# Editing a nanobody against FliS

The target is the bacterial flagellar secretion chaperone FliS: MYCNGVQSYRKTNVTTSDPARLIILCYEGAIDSLKLAKQKMKEKDYEKKETAIINAQDIINELLCSLDFERGGEIAINLSSLYNYMIRRILHGDVNRDTGAIDEVIGMLNELLSAWRELALKTERQIQTAQDSLYCQKRAVGSGYISV

The starting nanobody is: EVQLLESGGGLVQAGDSLRLSCAASGRTSSINAMGWFRQAPGKEREFVAAIYWRGGVTYYADSVKGRFTISRDNAKNTVYLQMNSLKPEDTAIYYCAASERLLARSIIRPERYDYWGQGTQVTVSS

This is the structural model for those sequences.
């Protein structure tokens, strides 16, 4: 379950409208799939458990393949190491029926997801603060000036 | 179990606009993304644009960015491709595709899509 090196090295000339939202959706999807895998493992529904494991690893591999090493530098290298570890750790947990290993990955994904949500929230606050400042400036001018 | 039906293709002149539609039917609740690919004569199928069903995140190939706009109508399970400022190089069969997978960068890869339409011809004359 490794990232395809050819795709990672290709010059891919596409633009996405909301990269942060996409990343958040991927994290949420991977976490949900791992939780489902744990549930199906306990229920001994091994077919649905396997599907959930494969889906979680597929999503984490999408995150791995989306890293930009040229722009991301050391952060991208560190994330790559973490995603590779998660994929291996999920395999270990699945093979050995070790839900603790799966819980470890869920915890790691939740911490990273929290960081991505904080980044997205900071962006929203900066936009809202600018809008609020503009509104307050507009009201002050209107109260000291003849309205049009 | 998901069927895709494209419409809106045709013959136009350079500089004209066309709007393609792709209606999805069947078990559409499983779809995470829909997109458009095109294939010109003698070339491989190439990515054009895609949109996520949740959140409306869009992708565009650089060759169409600023000229084409992908949008969706979730109530009708339909995706649209508004193609403006058409060029002869845009001449191709345009295929609608849908994926049940949650994709990131591999959204440009045709093999990651589970369902395909039959295609609609777009011909742009000089």
């Amino acid at each position: 379950m490794y990232c395809n090196g050819v795709q990672s090295y290709r010059k891919t000339n596409v633009t996405t409208s909301d990269p942060a939202r996409l990343i958040i959706l991927c994290y949420e999807g991977a976490i949900d799939s791992l939780k489902l895998a744990k549930q199906k493992m306990k229920e001994k529904d091994y077919e649905k458990k396997e599907t959930a494991i494969i889906n979680a690893q597929d999503i984490i591999n999408e995150l791995l393949c989306s890293l930009d090493f040229e722009r991301g530098g050391e952060i991208a290298i560190n994330l790559s190491s973490l995603y590779n570890y998660m994929i291996r750790r999920i395999l270990h947990g699945d093979v050995n029926r070790d839900t603790g290993a799966i819980d470890e990955v869920i915890g790691m994904l939740n911490e990273l997801l929290s960081a991505w949500r904080e980044l997205a929230l900071k962006t929203e606050r900066q936009i809202q603060t600018a809008q609020d400042s503009l509104y307050c400036q507009k009201r002050a001018v209107g109260s000291g000036y003849i309205s049009v | 179990e998901v069927q895709l039906l494209e419409s809106g293709g045709g013959l136009v002149q350079a500089g004209d606009s066309l709007r393609l539609s792709c209606a999805a039917s069947g078990r559409t609740s499983s779809i995470n993304a829909m997109g458009w690919f095109r294939q010109a004569p003698g070339k491989e199928r190439e990515f054009v644009a895609a949109i996520y069903w949740r959140g409306g995140v869009t992708y565009y190939a650089d060759s169409v960015k600023g000229r084409f706009t992908i949008s969706r109508d979730n109530a009708k399970n339909t995706v649209y491709l508004q193609m403006n400022s058409l060029k002869p190089e845009d001449t191709a069969i345009y295929y609608c595709a849908a994926s049940e997978r949650l994709l990131a960068r591999s959204i440009i890869r045709p093999e990651r899509y589970d369902y395909w339409g039959q295609g609609t011809q777009v011909t742009v004359s000089s």

Residues are numbered sequentially along each chain, not by an antibody scheme. The nanobody's framework and CDR2 pair backbone to backbone with target Asn13, Thr15 and Ser17. CDR2 and CDR3 cover target helices bearing nonpolar Leu22, Cys26 and Ile59 and acidic Asp58 and Glu62.

All structures and effects here are computed predictions, with no binding measurements behind them. Each round edits the incumbent, the best design so far.

## Round 1: A104I

In CDR3, Ala104 touches target Glu62 and hydrogen-bonds to it through the backbone. What does a larger, branched side chain do?

Result: Predicted binding is improved, and the edit stays. Ile104 keeps that bond and adds target Cys26, Leu63 and Ser66, probably filling space that alanine leaves empty.

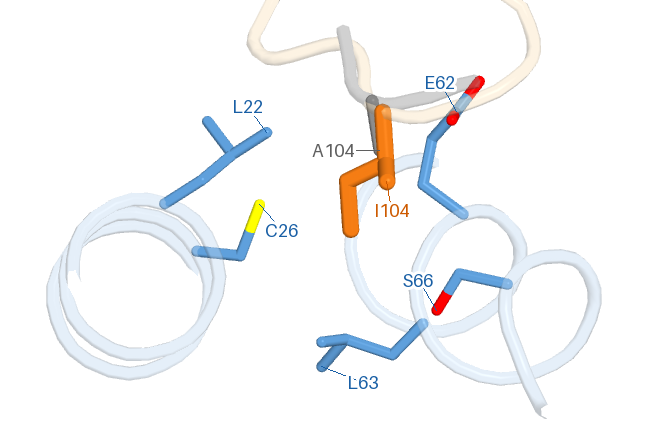
A104I (old side chain gray, new orange) with target Cys26, Glu62, Leu63 and Ser66 in blue. Each close-up shows one of several predicted models, with close polar atoms joined by dashes; the text goes by what most predictions agree on, which may be fewer bonds.

## Round 2: R105K/S106G

In CDR3, Arg105 touches target Ser66, while its backbone and Ser106 hydrogen-bond to target Glu62. How do lysine and glycine fare?

Result: This design is expected to be a stronger binder and becomes the incumbent. Both backbones bond to Glu62, and that of Lys105 also to Ser66. Glycine may ease the turn, though neither edit is isolated.

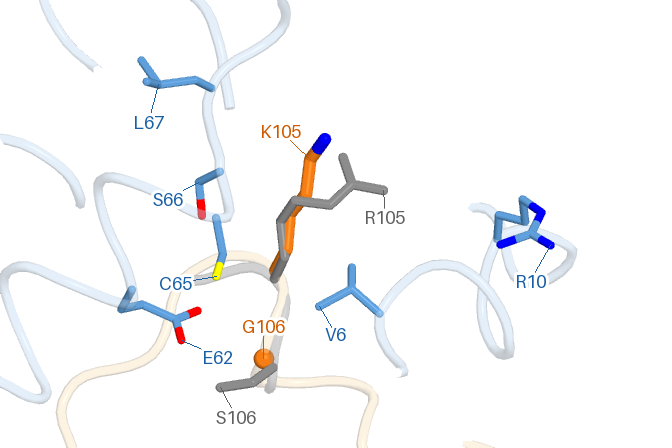
R105K/S106G with target Glu62 and Ser66.

## Round 3: R109E/P110V

CDR3's Arg109 lies against target Val6 and Tyr9, and Pro110 against Tyr9. What follows from reversing the charge and replacing proline?

Result: Predicted binding is sharply reduced, so the incumbent stands. Glu109 only grazes target Arg10, and Val110 has no lasting contact. Lost packing or a looser loop could be responsible.

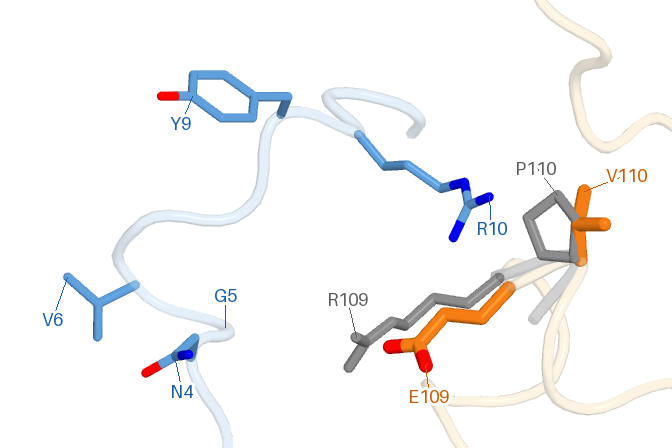
R109E/P110V with target Val6, Tyr9 and Arg10.

## Round 4: Y59G/L102M/R109Y

CDR2's Tyr59 contacts target Thr16 and Leu22. In CDR3, Leu102 meets target Cys26 and Ile59, and Arg109 meets Val6 and Tyr9. What happens when all three change?

Result: Predicted binding is improved, and all three carry forward. Met102 adds target Leu25, Tyr109 rests on target Tyr2, and Ile104 gains target Ile23, while Gly59 makes little contact. Better helix packing may outweigh the lost ring, but no single edit can be credited.

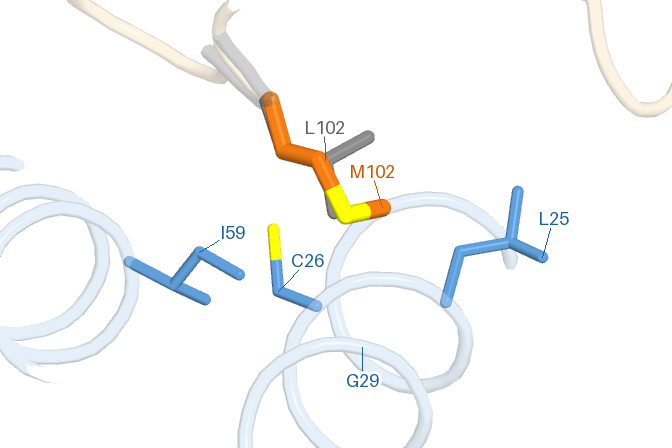
L102M with target Leu25, Cys26 and Ile59.

## Round 5: L103T/I108Y

In CDR3, Leu103 leans on target Glu62 and Ile108 on target Val14. Do hydroxyl-bearing replacements suit these places?

Result: The variant is expected to be a weaker binder and is dropped. Tyr108 adds target Thr12 and a hydrogen bond to Thr16, but Thr103 only skims the surface. Losing leucine's packing may cost more than tyrosine gains.

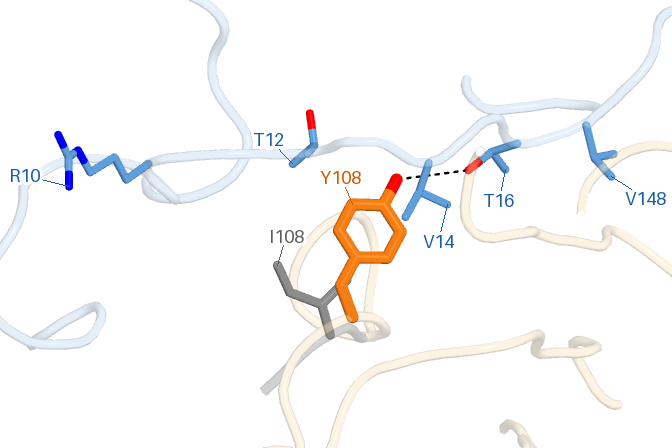
I108Y with target Thr12, Val14 and Thr16.

## Round 6: Y52F/V57I

In CDR2, Tyr52 touches target Leu22, and Val57 touches Asp18, Arg21 and Leu22. What comes of removing a hydroxyl and adding a carbon?

Result: Predicted binding is improved, and both edits are kept. The contacts remain the same and do not explain the gain, though a more hydrophobic cover may suit Leu22.

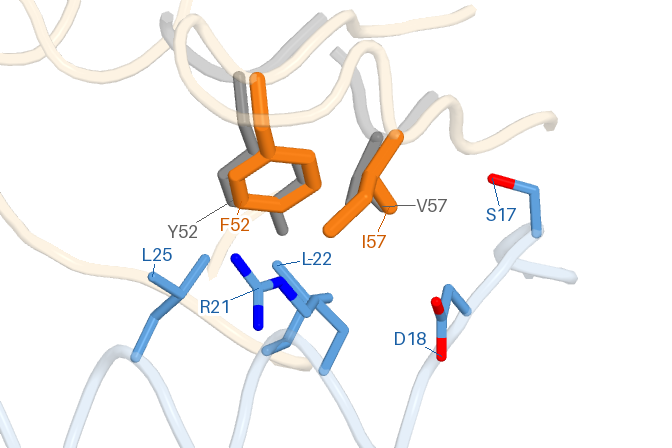
Y52F/V57I with target Asp18, Arg21 and Leu22.

## Round 7: I104L/G106S/I108L

Ile104 sits among target Ile23, Cys26, Glu62 and Ser66. The Gly106 backbone bonds to Glu62, and Ile108 touches target Val14. Do three conservative edits matter?

Result: Predicted binding is greatly reduced, and none is kept. Leu104 contacts only target Leu22, although Ser106 bonds to Glu62 and Leu108 meets target Thr12 and Val14. Together, the edits seem to unseat position 104.

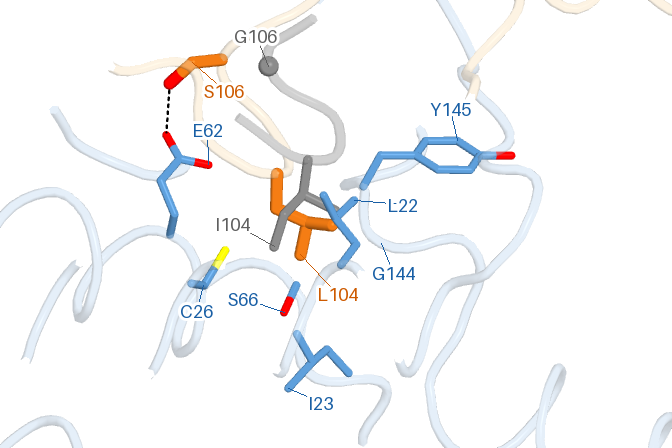
I104L/G106S with target Leu22, Ile23, Cys26 and Glu62.

## Round 8: G56D

CDR2's Gly56 just brushes target Ser17. What does an acid do here?

Result: Predicted binding is essentially unchanged, and glycine stays. Asp56 is equally peripheral, so its charge probably finds no partner.

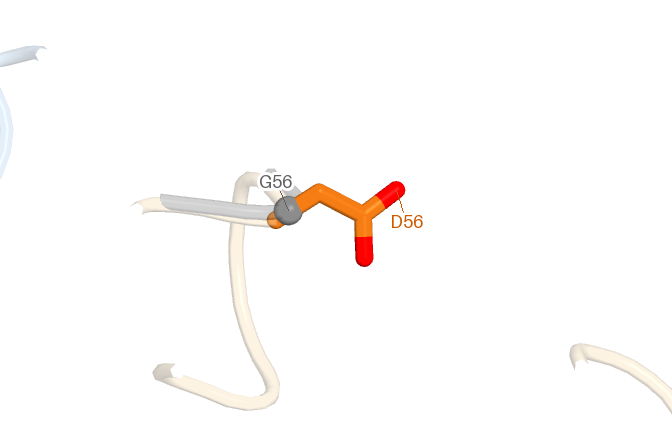
G56D, with no target residue near enough to draw.

## Round 9: I104Y/G106I

Ile104 nestles against the target helices, and its backbone and that of Gly106 bond to target Glu62. How does extra bulk fare?

Result: The variant is expected to be a much weaker binder and is discarded. It cannot be reliably placed on FliS, so crowding is only a plausible explanation.

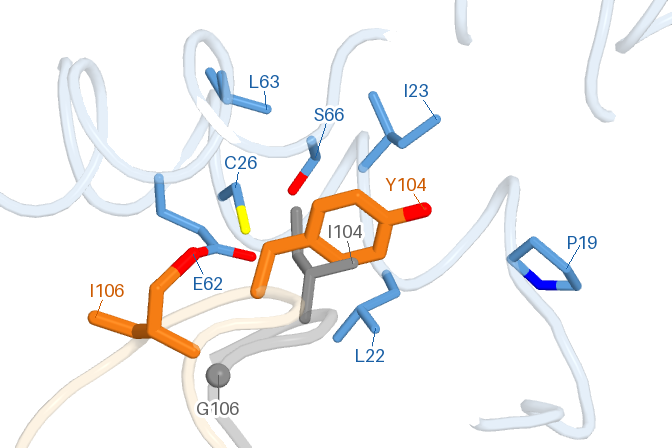
I104Y/G106I with target Ile23, Cys26, Glu62 and Ser66.

## Round 10: F52L/Y109N

Phe52 covers target Leu22, while Tyr109 now only grazes target Tyr9 and Arg10. What happens without these rings?

Result: Predicted binding is reduced, and both rings stay. Leu52 still meets Leu22, Asn109 skims target Gly5, and Leu103 loses target Glu62. Leucine may cover Leu22 less fully, but the edits cannot be separated.

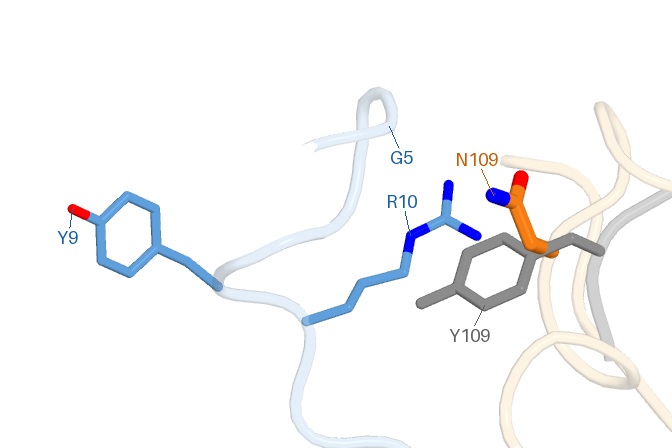
Y109N with target Gly5, Tyr9 and Arg10.

## Round 11: I57V/K105R

Ile57 contacts target Asp18, Arg21 and Leu22. Lys105 touches target Tyr9, Thr12 and Ser66, with backbone bonds to Glu62 and Ser66. What does restoring the starting residues do?

Result: The incumbent remains, with predicted binding about the same. Val57 keeps those contacts, and Arg105 adds hydrogen bonds to the target backbone at Arg10, Ser66 and Leu67. These may merely replace bonds to water.

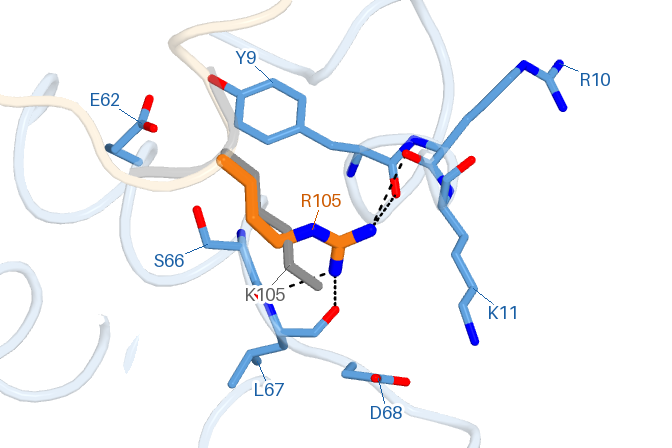
K105R with target Arg10, Ser66 and Leu67.

## Round 12: I104L/G106S

Ile104 and Gly106 both hold target Glu62 through their backbones. How do leucine and serine fare with Ile108 left alone?

Result: Predicted binding is reduced, and the pair is set aside. Leu104 stays against the helices and Ser106 adds a bond to Glu62, but Leu103 loses its contact there. Serine may distort a turn that glycine permits.

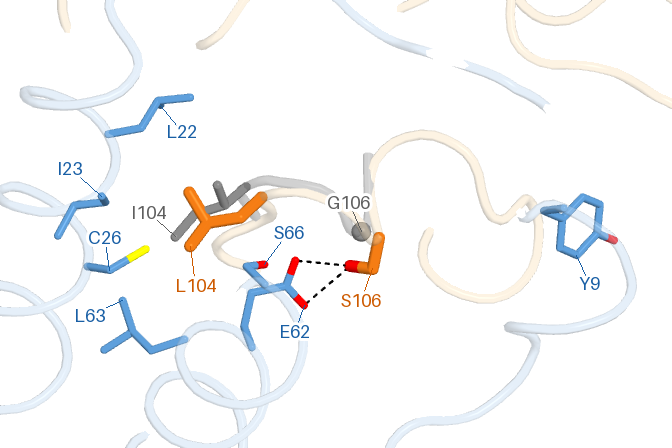
I104L/G106S with target Leu22, Cys26, Glu62 and Leu63.

## Round 13: Y109F/R112S

Tyr109 brushes target Tyr9 and Arg10. CDR3's Arg112 touches target Tyr2 and forms salt bridges with Asp58 and Glu62. What do phenylalanine and serine change?

Result: This design is expected to be a far weaker binder and is rejected. Phe109 meets target Asn4, Gly5 and Tyr9, but Ser112 makes no stable contact, and binder Arg101 loses its bridge to Asp58. Lost charge pairing is the likeliest cause.

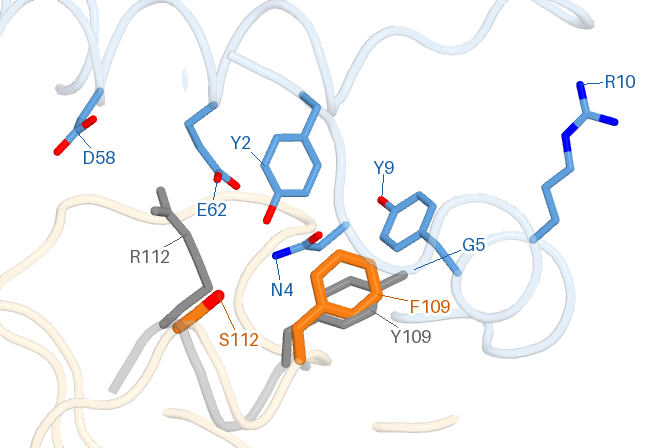
Y109F/R112S with target Tyr9, Asp58 and Glu62.

## Round 14: F52E/I108H

Phe52 rests on target Leu22 and Ile108 on target Val14. What is the effect of polar side chains?

Result: Predicted binding is steeply reduced, leaving the incumbent in place. No dependable binding arrangement emerges. Burying polar groups against these hydrophobic residues is probably costly.

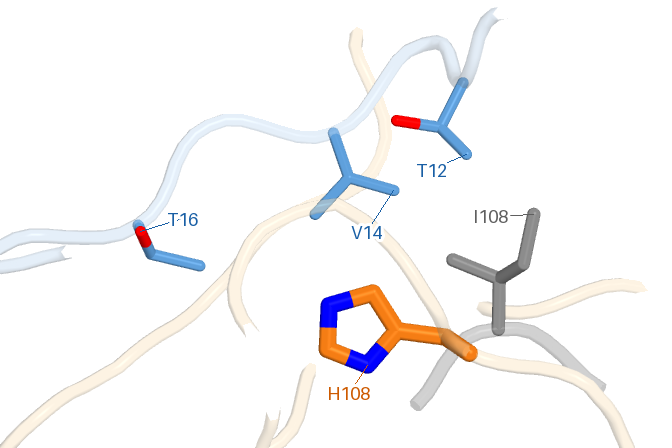
I108H overlaid on the incumbent's pose, with target Thr12, Val14 and Thr16.

## Round 15: K105S/G106P/R112D

The Lys105 and Gly106 backbones bond to target Glu62, and Arg112 pairs with both target acids. How do serine, proline and aspartate compare?

Result: The variant is expected to be a much weaker binder and is not kept. Its placement is too uncertain to read contacts from. Proline lacks a backbone NH to donate, and Asp112 may repel the acids.

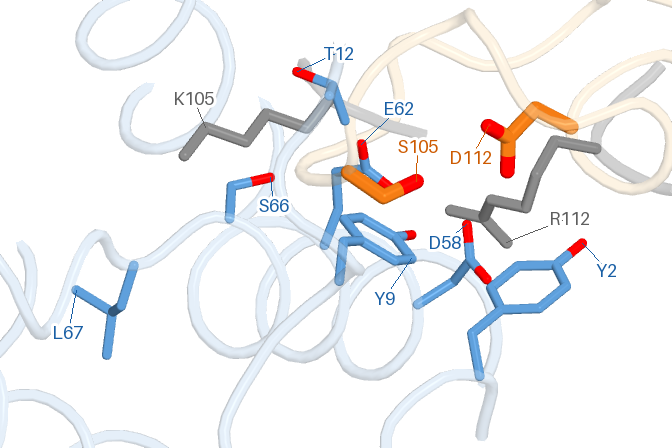
K105S/R112D overlaid on the incumbent's pose, with target Asp58, Glu62 and Ser66.

## Round 16: I104L/Y109T

Ile104 contacts target Ile23, Cys26, Glu62 and Ser66, while Tyr109 skims target Tyr9 and Arg10. What do leucine and threonine do with Gly106 retained?

Result: Predicted binding is effectively unchanged, and the incumbent holds. Leu104 keeps those contacts and adds target Leu22 and Leu63, while Thr109 touches target Val6. Leucine seems tolerated, pointing to G106S as the liability in round 12, although Y109T clouds the comparison.

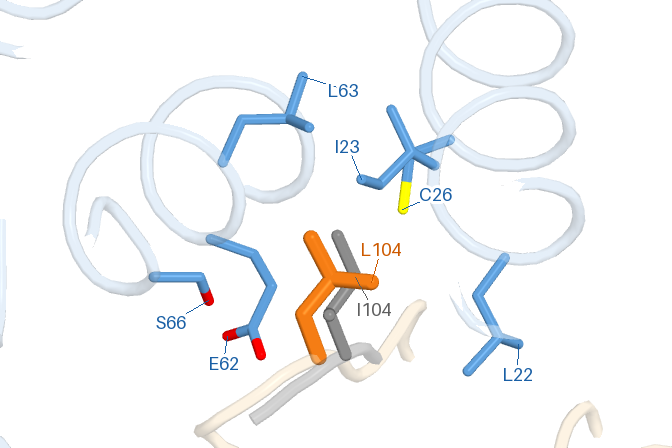
I104L with target Leu22, Ile23, Cys26 and Leu63.

## The final design and what FliS wants

The best design, from round 6, carries Y52F/V57I/Y59G/L102M/A104I/R105K/S106G/R109Y and is expected to be a far stronger binder than the start.

Its sequence is: EVQLLESGGGLVQAGDSLRLSCAASGRTSSINAMGWFRQAPGKEREFVAAIFWRGGITGYADSVKGRFTISRDNAKNTVYLQMNSLKPEDTAIYYCAASERMLIKGIIYPERYDYWGQGTQVTVSS

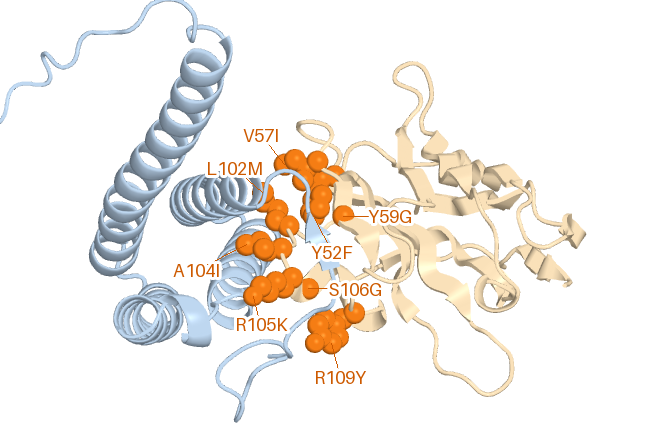
The final complex, with FliS pale blue, the nanobody pale orange and the changed side chains as orange spheres.

The predictions favor hydrophobic cover for the target helices: isoleucine or perhaps leucine at binder position 104, methionine at 102, leucine at 103, phenylalanine at 52, and isoleucine or valine at 57. Alongside, Ile108 covers target Val14, and binder Thr58, Tyr60 and Asp62 pair with the target backbone.

At target Asp58 and Glu62, they favor salt bridges from binder Arg112, supported by Arg101, and backbone hydrogen bonds from positions 104 to 106, with lysine or arginine at 105 and glycine at 106.

They disfavor added bulk at 104 and 106, polar residues at 52 and 108, R109E/P110V, and the loss of Arg112. These warnings come from combined edits, so each position's share remains an inference.